Substitutions in a nanobody designed against Death-on-curing protein

The target is Death-on-curing protein: MTDDVAYPSVELILDLHEQIVDEGDATEPGVRSEDAIESAVQYVSEGYFGEVPQTLHEKAVHLMRLLVADHPFVDGNKRTALRTVVVFYMLNGRTFDYGDEIRALLHRFATDEAAVDTETAVIYFRACARRN

The starting nanobody, numbered sequentially along its chain, is: EVQLVESGGGLVQPGGSLTLSCAASGFTFSFKPMAWYRQAPGKKRELVAGIARFGITKYMDSVKGRFTISRDNAKNSVYLQMNSLRAEDTAVYYCARLRFQSKHGSGRHYSWGQGTLVTVSS

This is the structural model for those sequences.
Amino acid sequence: MTDDVAYPSVELILDLHEQIVDEGDATEPGVRSEDAIESAVQYVSEGYFGEVPQTLHEKAVHLMRLLVADHPFVDGNKRTALRTVVVFYMLNGRTFDYGDEIRALLHRFATDEAAVDTETAVIYFRACARRN
Amino acid sequence: EVQLVESGGGLVQPGGSLTLSCAASGFTFSFKPMAWYRQAPGKKRELVAGIARFGITKYMDSVKGRFTISRDNAKNSVYLQMNSLRAEDTAVYYCARLRFQSKHGSGRHYSWGQGTLVTVSS
């Protein structure tokens, strides 16, 4: 059926956000749209009418993209998206060892998501996602 | 609470046209794929057309070129334009929203409207 990719649940992503709020001195709590979280997970796992990201790294890039661009939280969207992708890779037997480039990518997803070259982002994620 | 209310069904002659409408509420409409399903007597419910983000649409083969699905996010509405209707299009038509089901679901899960009857009679 599926190719055995493990996905974070909506509840897990909500828990990750709560951790980020608790860790941040000035991070505003609040969920703006739980539907946005659900839609992001649904797209990467099941897609729409047979159109689904194919590889683990494509799924990870789109998961980050949608969790940032759709702004599901009042605050902490970029940090939550990044932590969600770290967990996504862990669930799938990999360690996501990103460098400083990730900050610029998160910023672009937040400000001009349509302009991001997804194929370049996938290449970067693949290079950073080492097998355990 | 999710609500899906279909309208626009009726009696029409073969070759005729109808437009079905579905008003949605209780969720963030623009994030969710929407679909029309139909069920004829004695048959299982089948996908007619779907529409999602990023311009993605799908149609069952027998309706391609005759039916057009569209959405208006400002009105939280999805439409099905049905042209060149045939007797075999007779069915109750349902508006549906795909519900995400986490790791324990065996398949897709939809929220359904009440349905609207389309009768194509000679």

Every structure and outcome here comes from prediction rather than measurement.

Our first trial puts phenylalanine in place of both Lys32 and Leu98 of the nanobody. Lys32, in CDR1, touches the target's Asp35 and forms a salt bridge with its Glu38; Leu98, in CDR3, has no lasting contact. The predicted effect is neutral, so the starting design remains the current lead. Phe32 lies against target Asp35, Glu38 and Ser39, while Phe98 grazes Gln42. The binder's Arg97 takes over the salt bridge, perhaps offsetting the lost lysine.

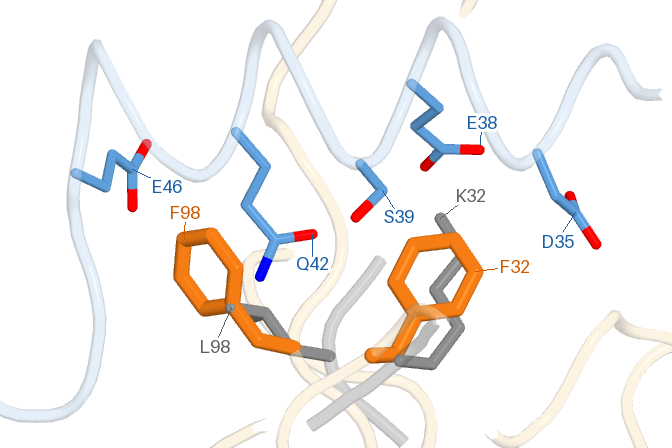
Phenylalanines at 32 and 98 near target Asp35, Glu38 and Gln42, with old side chains gray, new ones orange and target residues blue. In every panel, a dashed line is a polar contact in that particular model; a bond that most other predictions lack is treated as absent in the text.

Next comes isoleucine in place of Gly50, a CDR2 residue that just brushes the target's Phe49. This is expected to reduce affinity and is dropped. The variant cannot be placed reliably on the target, possibly because a branched side chain lacks room here.

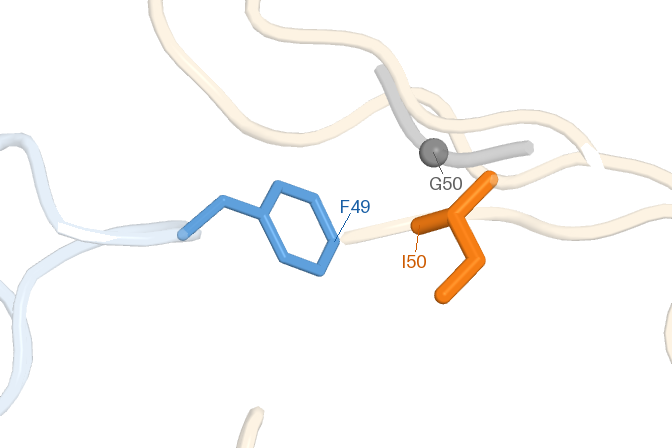
Isoleucine in place of Gly50, beside target Phe49.

Now take arginine in place of Ser30, which sits in CDR1 without a regular target partner. The modelled interaction gets stronger, making this the current lead. Arg30 finds no steady partner either, and its neighbors lose two backbone hydrogen bonds, so the contacts don't explain the gain. Attraction to the acidic target is one possibility.

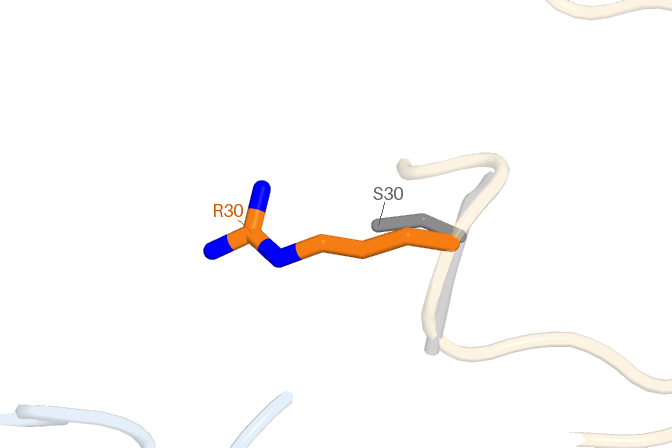
Arginine in place of Ser30, with no target residue close enough to show.

The following trial combines glutamine in place of Phe54 with leucine in place of Phe100. Phe54, in CDR2, nestles against the target's Tyr43, Tyr48 and Leu66; Phe100, in CDR3, meets its Gln42. The predicted effect is negative, and neither stays. Leu100 still reaches Gln42, but polar Gln54 loses the hydrophobic patch, a plausible cost that this pairing cannot isolate.

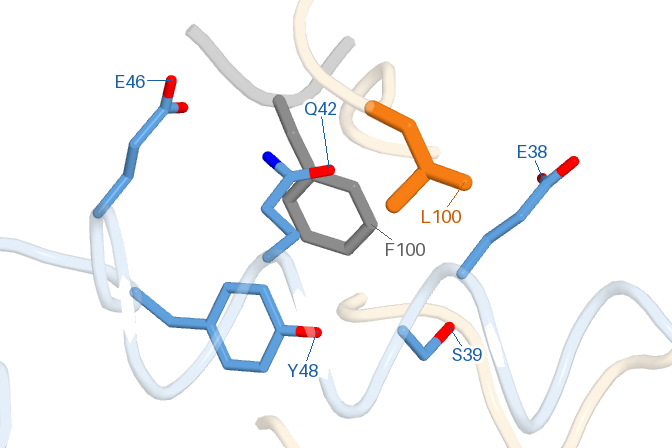
Leucine in place of Phe100, near target Gln42 and Glu46.

Consider leucine in place of Phe31, with tyrosine in place of Ile56. Phe31 rests on the target's Asp35, Ala36, Ser39 and Asp70, and Ile56 on its Tyr48 and Glu51. The pair is predicted to be very harmful. No dependable binding arrangement emerges. Leucine may cover the helical surface poorly, or tyrosine may crowd the target's loop.

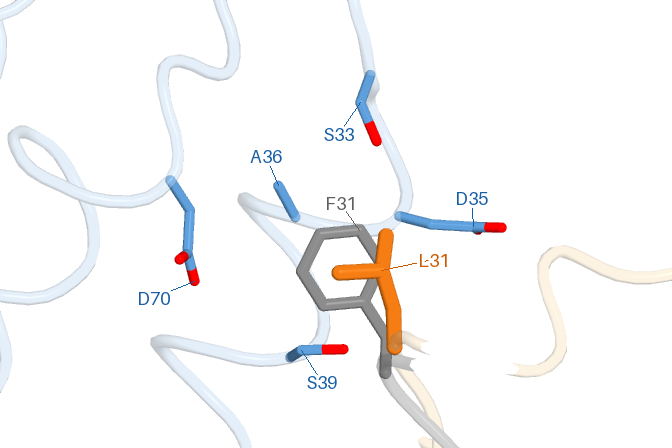
Leucine in place of Phe31, among target Asp35, Ala36, Ser39 and Asp70.

From the same lead, we have tyrosine in place of Lys32 and isoleucine in place of Ala52. Lys32 now only skims target Asp35 and Glu38, while Ala52 sits against target Tyr48 and Phe49. The modelled interaction gets much weaker, leaving the binder's placement uncertain. Isoleucine may be too bulky beside those rings, though tyrosine could contribute.

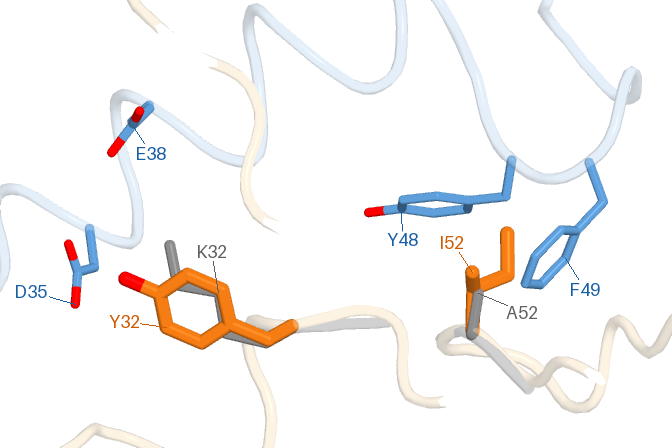
Isoleucine at 52 and tyrosine at 32, overlaid on the earlier pose near target Asp35, Glu38, Tyr48 and Phe49.

Setting those aside, what about valine in place of Pro33 and leucine in place of Ile56? Both original residues touch the target's Tyr48, and Ile56 also meets its Glu51. The substitutions are expected to reduce affinity sharply. Without a trustworthy complex, we can only suspect that proline's rigidity or isoleucine's particular shape matters.

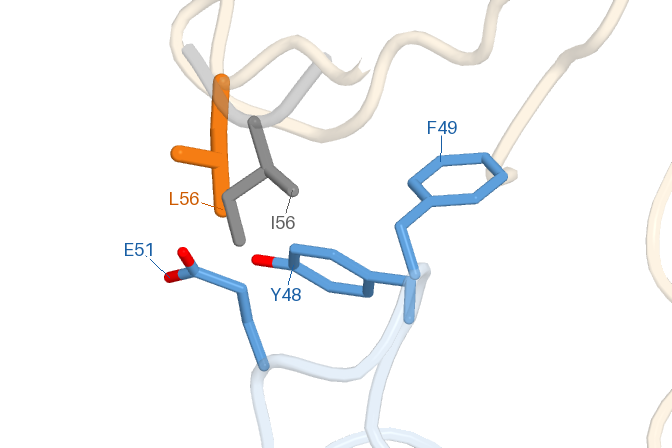
Leucine in place of Ile56, near target Tyr48, Phe49 and Glu51.

Back on the current lead, tyrosine goes in place of both Arg53 and Phe100. Arg53, in CDR2, hydrogen-bonds to the target's Ser39 and forms a salt bridge with its Asp70; Phe100 touches its Gln42. The predicted effect is strongly negative, and the pair is discarded. No clear binding mode remains, perhaps because tyrosine cannot supply arginine's charge.

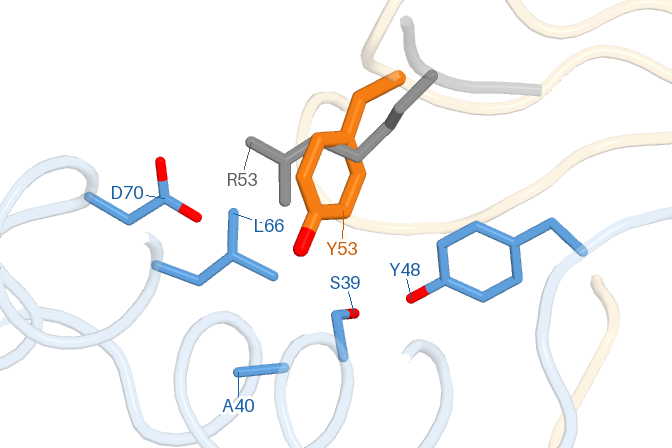
Tyrosine in place of Arg53, near target Ser39 and Asp70.

One position along, we have proline in place of Phe54, the ring contacting target Tyr43, Tyr48 and Leu66. This is predicted to be very harmful and goes no further. The complex becomes uncertain. Proline both removes the aromatic surface and constrains the backbone, and either could upset CDR2.

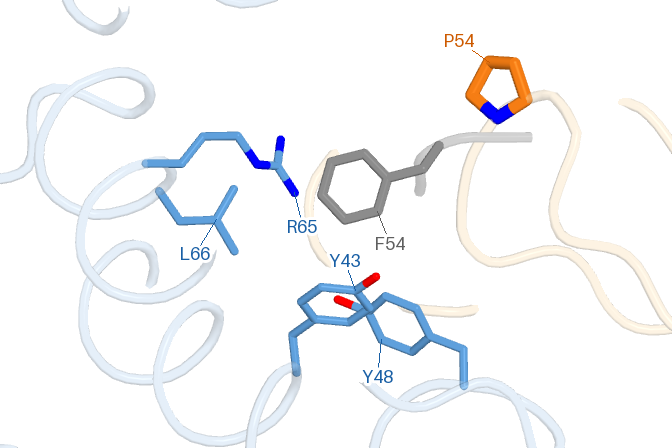
Proline in place of Phe54, overlaid on the earlier pose beside target Tyr43, Tyr48 and Leu66.

Now comes tyrosine in place of Phe100 alone, next to the target's Gln42. It is predicted to be harmless, without displacing the current lead. Tyr100 keeps that contact, and the binder's Lys32 regains its salt bridge to target Glu38. The hydroxyl seems tolerated, which points to position 53 as the trouble in the double tyrosine variant.

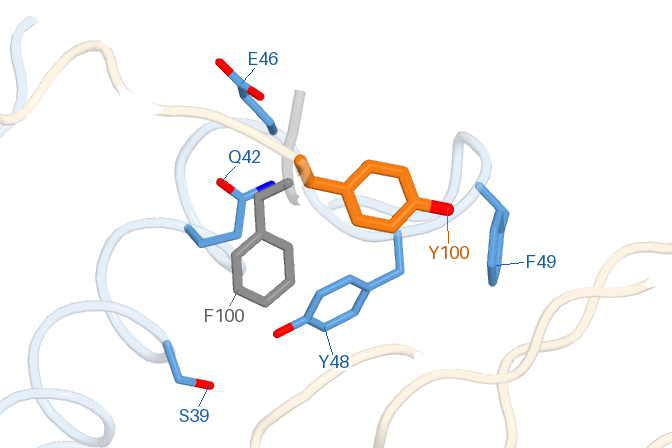
Tyrosine in place of Phe100, near target Gln42 and Glu46.

The next trial has phenylalanine in place of Lys32 and tyrosine in place of Arg108. Lys32 lightly touches target Asp35 and Glu38; Arg108, in CDR3, has no stable partner. Together they are expected to enhance affinity, and both are carried forward. Phe32 leans on target Asp35, and Tyr108 brushes target Gln42 and Gly47. Elsewhere, the binder's Arg99 gains a salt bridge to Glu38 and its Phe100 reaches target Glu46. CDR3 may be better seated, though neither substitution can claim that alone.

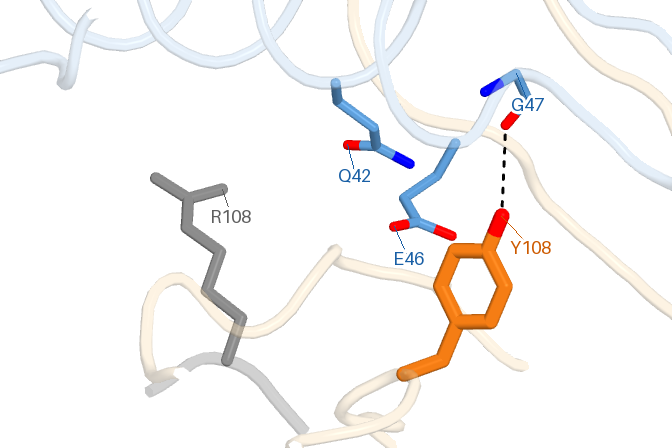
Tyrosine in place of Arg108 near target Gln42, Glu46 and Gly47, with the old binder overlaid on the new pose.

Then we have aspartate in place of Thr28 and threonine in place of His109. Thr28, in CDR1, touches and hydrogen-bonds to the target's Asp35; His109 makes no persistent contact. The predicted effect is positive, and both join the current lead. Asp28 stays against Asp35, keeps the backbone hydrogen bond and trades the other for one to target Ser33. That may anchor CDR1 better, although Thr109, still unengaged, could act indirectly.

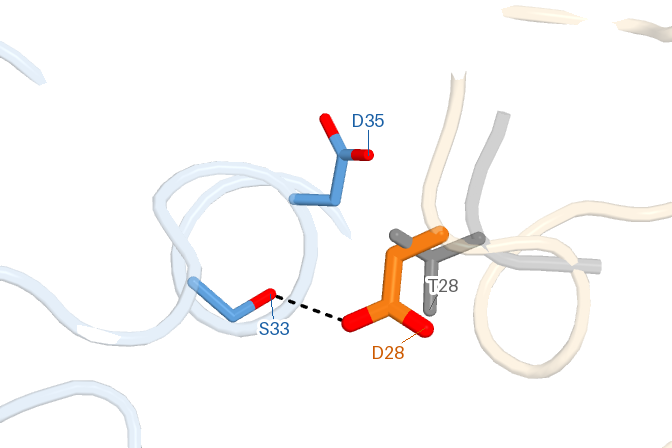
Aspartate in place of Thr28, beside target Ser33 and Asp35.

In CDR2, take threonine in place of Arg53 with proline in place of Phe54. Arg53 engages target Ser39, Tyr48 and Asp70, and Phe54 covers the adjacent hydrophobic patch. The modelled interaction gets far weaker, so both are dropped. No reliable placement is found, as with proline alone, leaving threonine's share unknown.

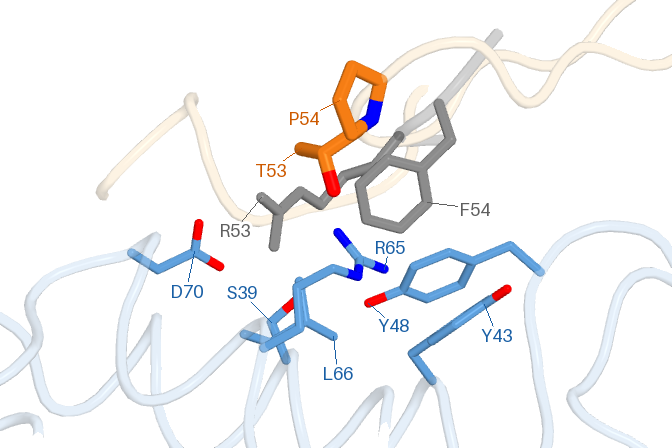
Threonine at 53 and proline at 54, near target Ser39, Tyr43, Tyr48, Leu66 and Asp70.

Threonine in place of Arg53 now comes with valine in place of Gln101. The arginine holds the salt bridge to target Asp70, whereas the glutamine, in CDR3, has no consistent contact. This pair is expected to reduce affinity greatly. The binder has no convincing position, plausibly because short, neutral threonine cannot replace that bridge.

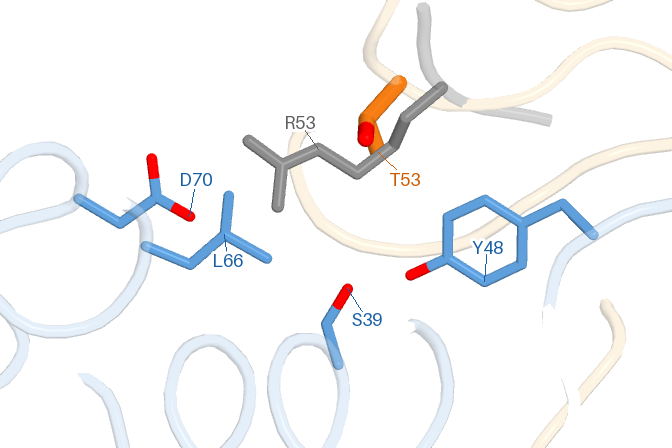
Threonine in place of Arg53, near target Ser39, Tyr48 and Asp70.

With the lead unchanged, consider serine in place of Phe100 and tyrosine in place of Gly105. Phe100 lies against the target's Gln42 and Glu46, and Gly105 grazes the latter. The predicted effect is negative, and neither is kept. Ser100 retains only Gln42, while Tyr105 meets target Val41 and Glu46. Those additions may not repay the loss of phenylalanine's ring or glycine's flexibility.

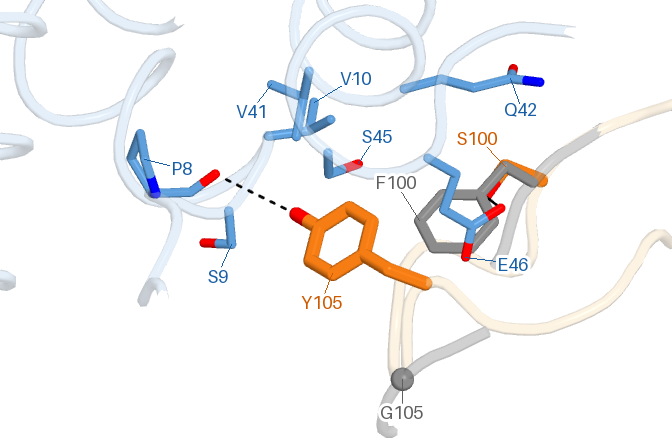
Serine at 100 and tyrosine at 105, near target Val41, Gln42 and Glu46.

Next are threonine in place of Ile51 and glutamine in place of Arg99. Ile51 scarcely reaches target Phe49; Arg99 pairs with target Glu38. The modelled interaction gets weaker, so the current lead stands. Thr51 keeps its glancing contact, but Gln99 loses hold of Glu38. The missing salt bridge is a likely reason, although threonine could also disturb the binder's own packing.

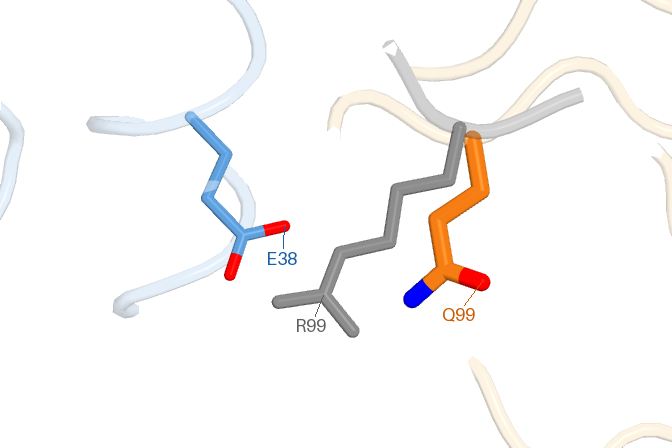
Glutamine in place of Arg99, near target Glu38.

Here is valine in place of Gln101 by itself, at a position without a steady target partner. Predicted affinity is about unchanged, and the lead stays. Val101 is equally unengaged, suggesting that losing Arg53 drove the earlier result with this valine.

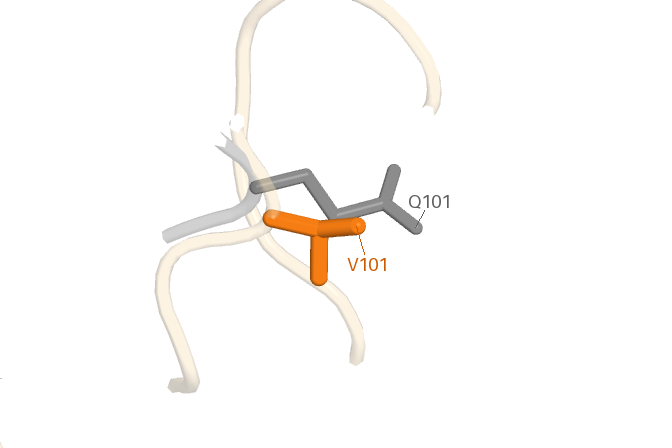
Valine in place of Gln101, with no target residue near enough to show.

Now take threonine in place of Asp28 and aspartate in place of Tyr108. Asp28 hydrogen-bonds to target Ser33 and Asp35, while Tyr108 skims target Gln42 and Gly47. The predicted effect is neutral, and neither is adopted. Thr28 only brushes Asp35, Asp108 has no lasting contact, and the binder shifts. CDR2 loses some packing against target Tyr48 and Phe49, perhaps balanced by new backbone hydrogen bonds from the binder's Gln101 and Ser102 to Gln42.

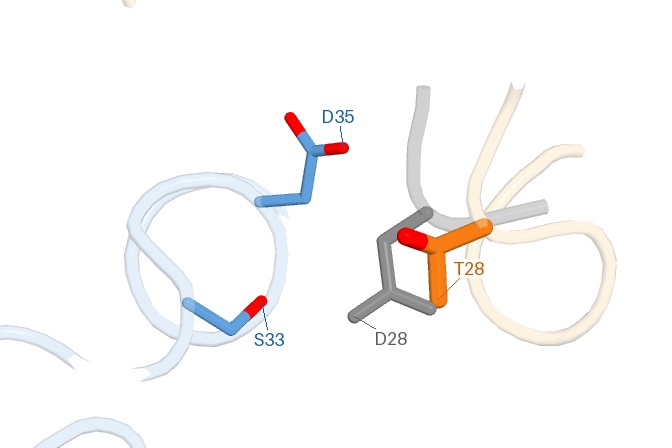
Threonine in place of Asp28, near target Ser33 and Asp35.

The best design overall carries Asp28, Arg30, Phe32, Tyr108 and Thr109: EVQLVESGGGLVQPGGSLTLSCAASGFDFRFFPMAWYRQAPGKKRELVAGIARFGITKYMDSVKGRFTISRDNAKNSVYLQMNSLRAEDTAVYYCARLRFQSKHGSGYTYSWGQGTLVTVSS

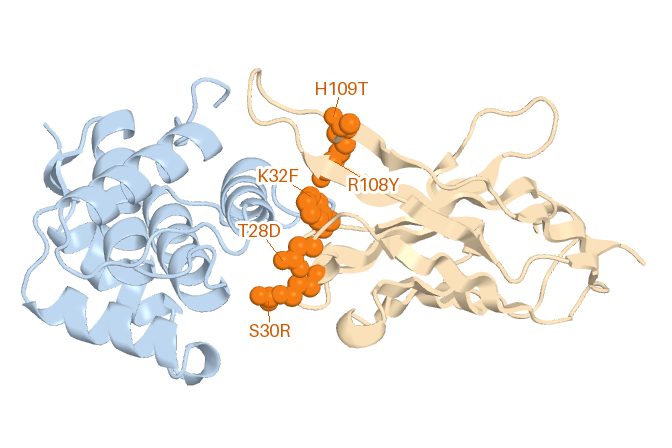
The final complex, with the target pale blue, the binder pale orange and side chains changed from the start as orange spheres.

Its modelled interaction is much stronger than the starting design's, though confidence in the interface is moderate. So what does this target want? The predictions favor keeping the binder's original core: aromatic Phe54 against target Tyr43, Tyr48 and Leu66, and long, positive Arg53 reaching target Ser39 and Asp70. With evidence only from paired substitutions, they also favor binder rings at 31, over target Asp35 to Ser39, and at 100, by target Gln42, where tyrosine alone is tolerated, along with positive Arg99 facing target Glu38.

Around that core, the predictions favor the binder's Arg30, which pairs with target Asp70 in the final model, Phe32 together with Tyr108, and Asp28 together with Thr109, although Asp28 and Tyr108 appear replaceable. Facing the target's Tyr48 and Phe49 loop, they favor retaining the binder's small Gly50 and Ala52 and the shapes of its Pro33 and Ile56. They argue against adding bulk there, removing the charge at 53, or exchanging the ring at 54 for proline or a polar side chain.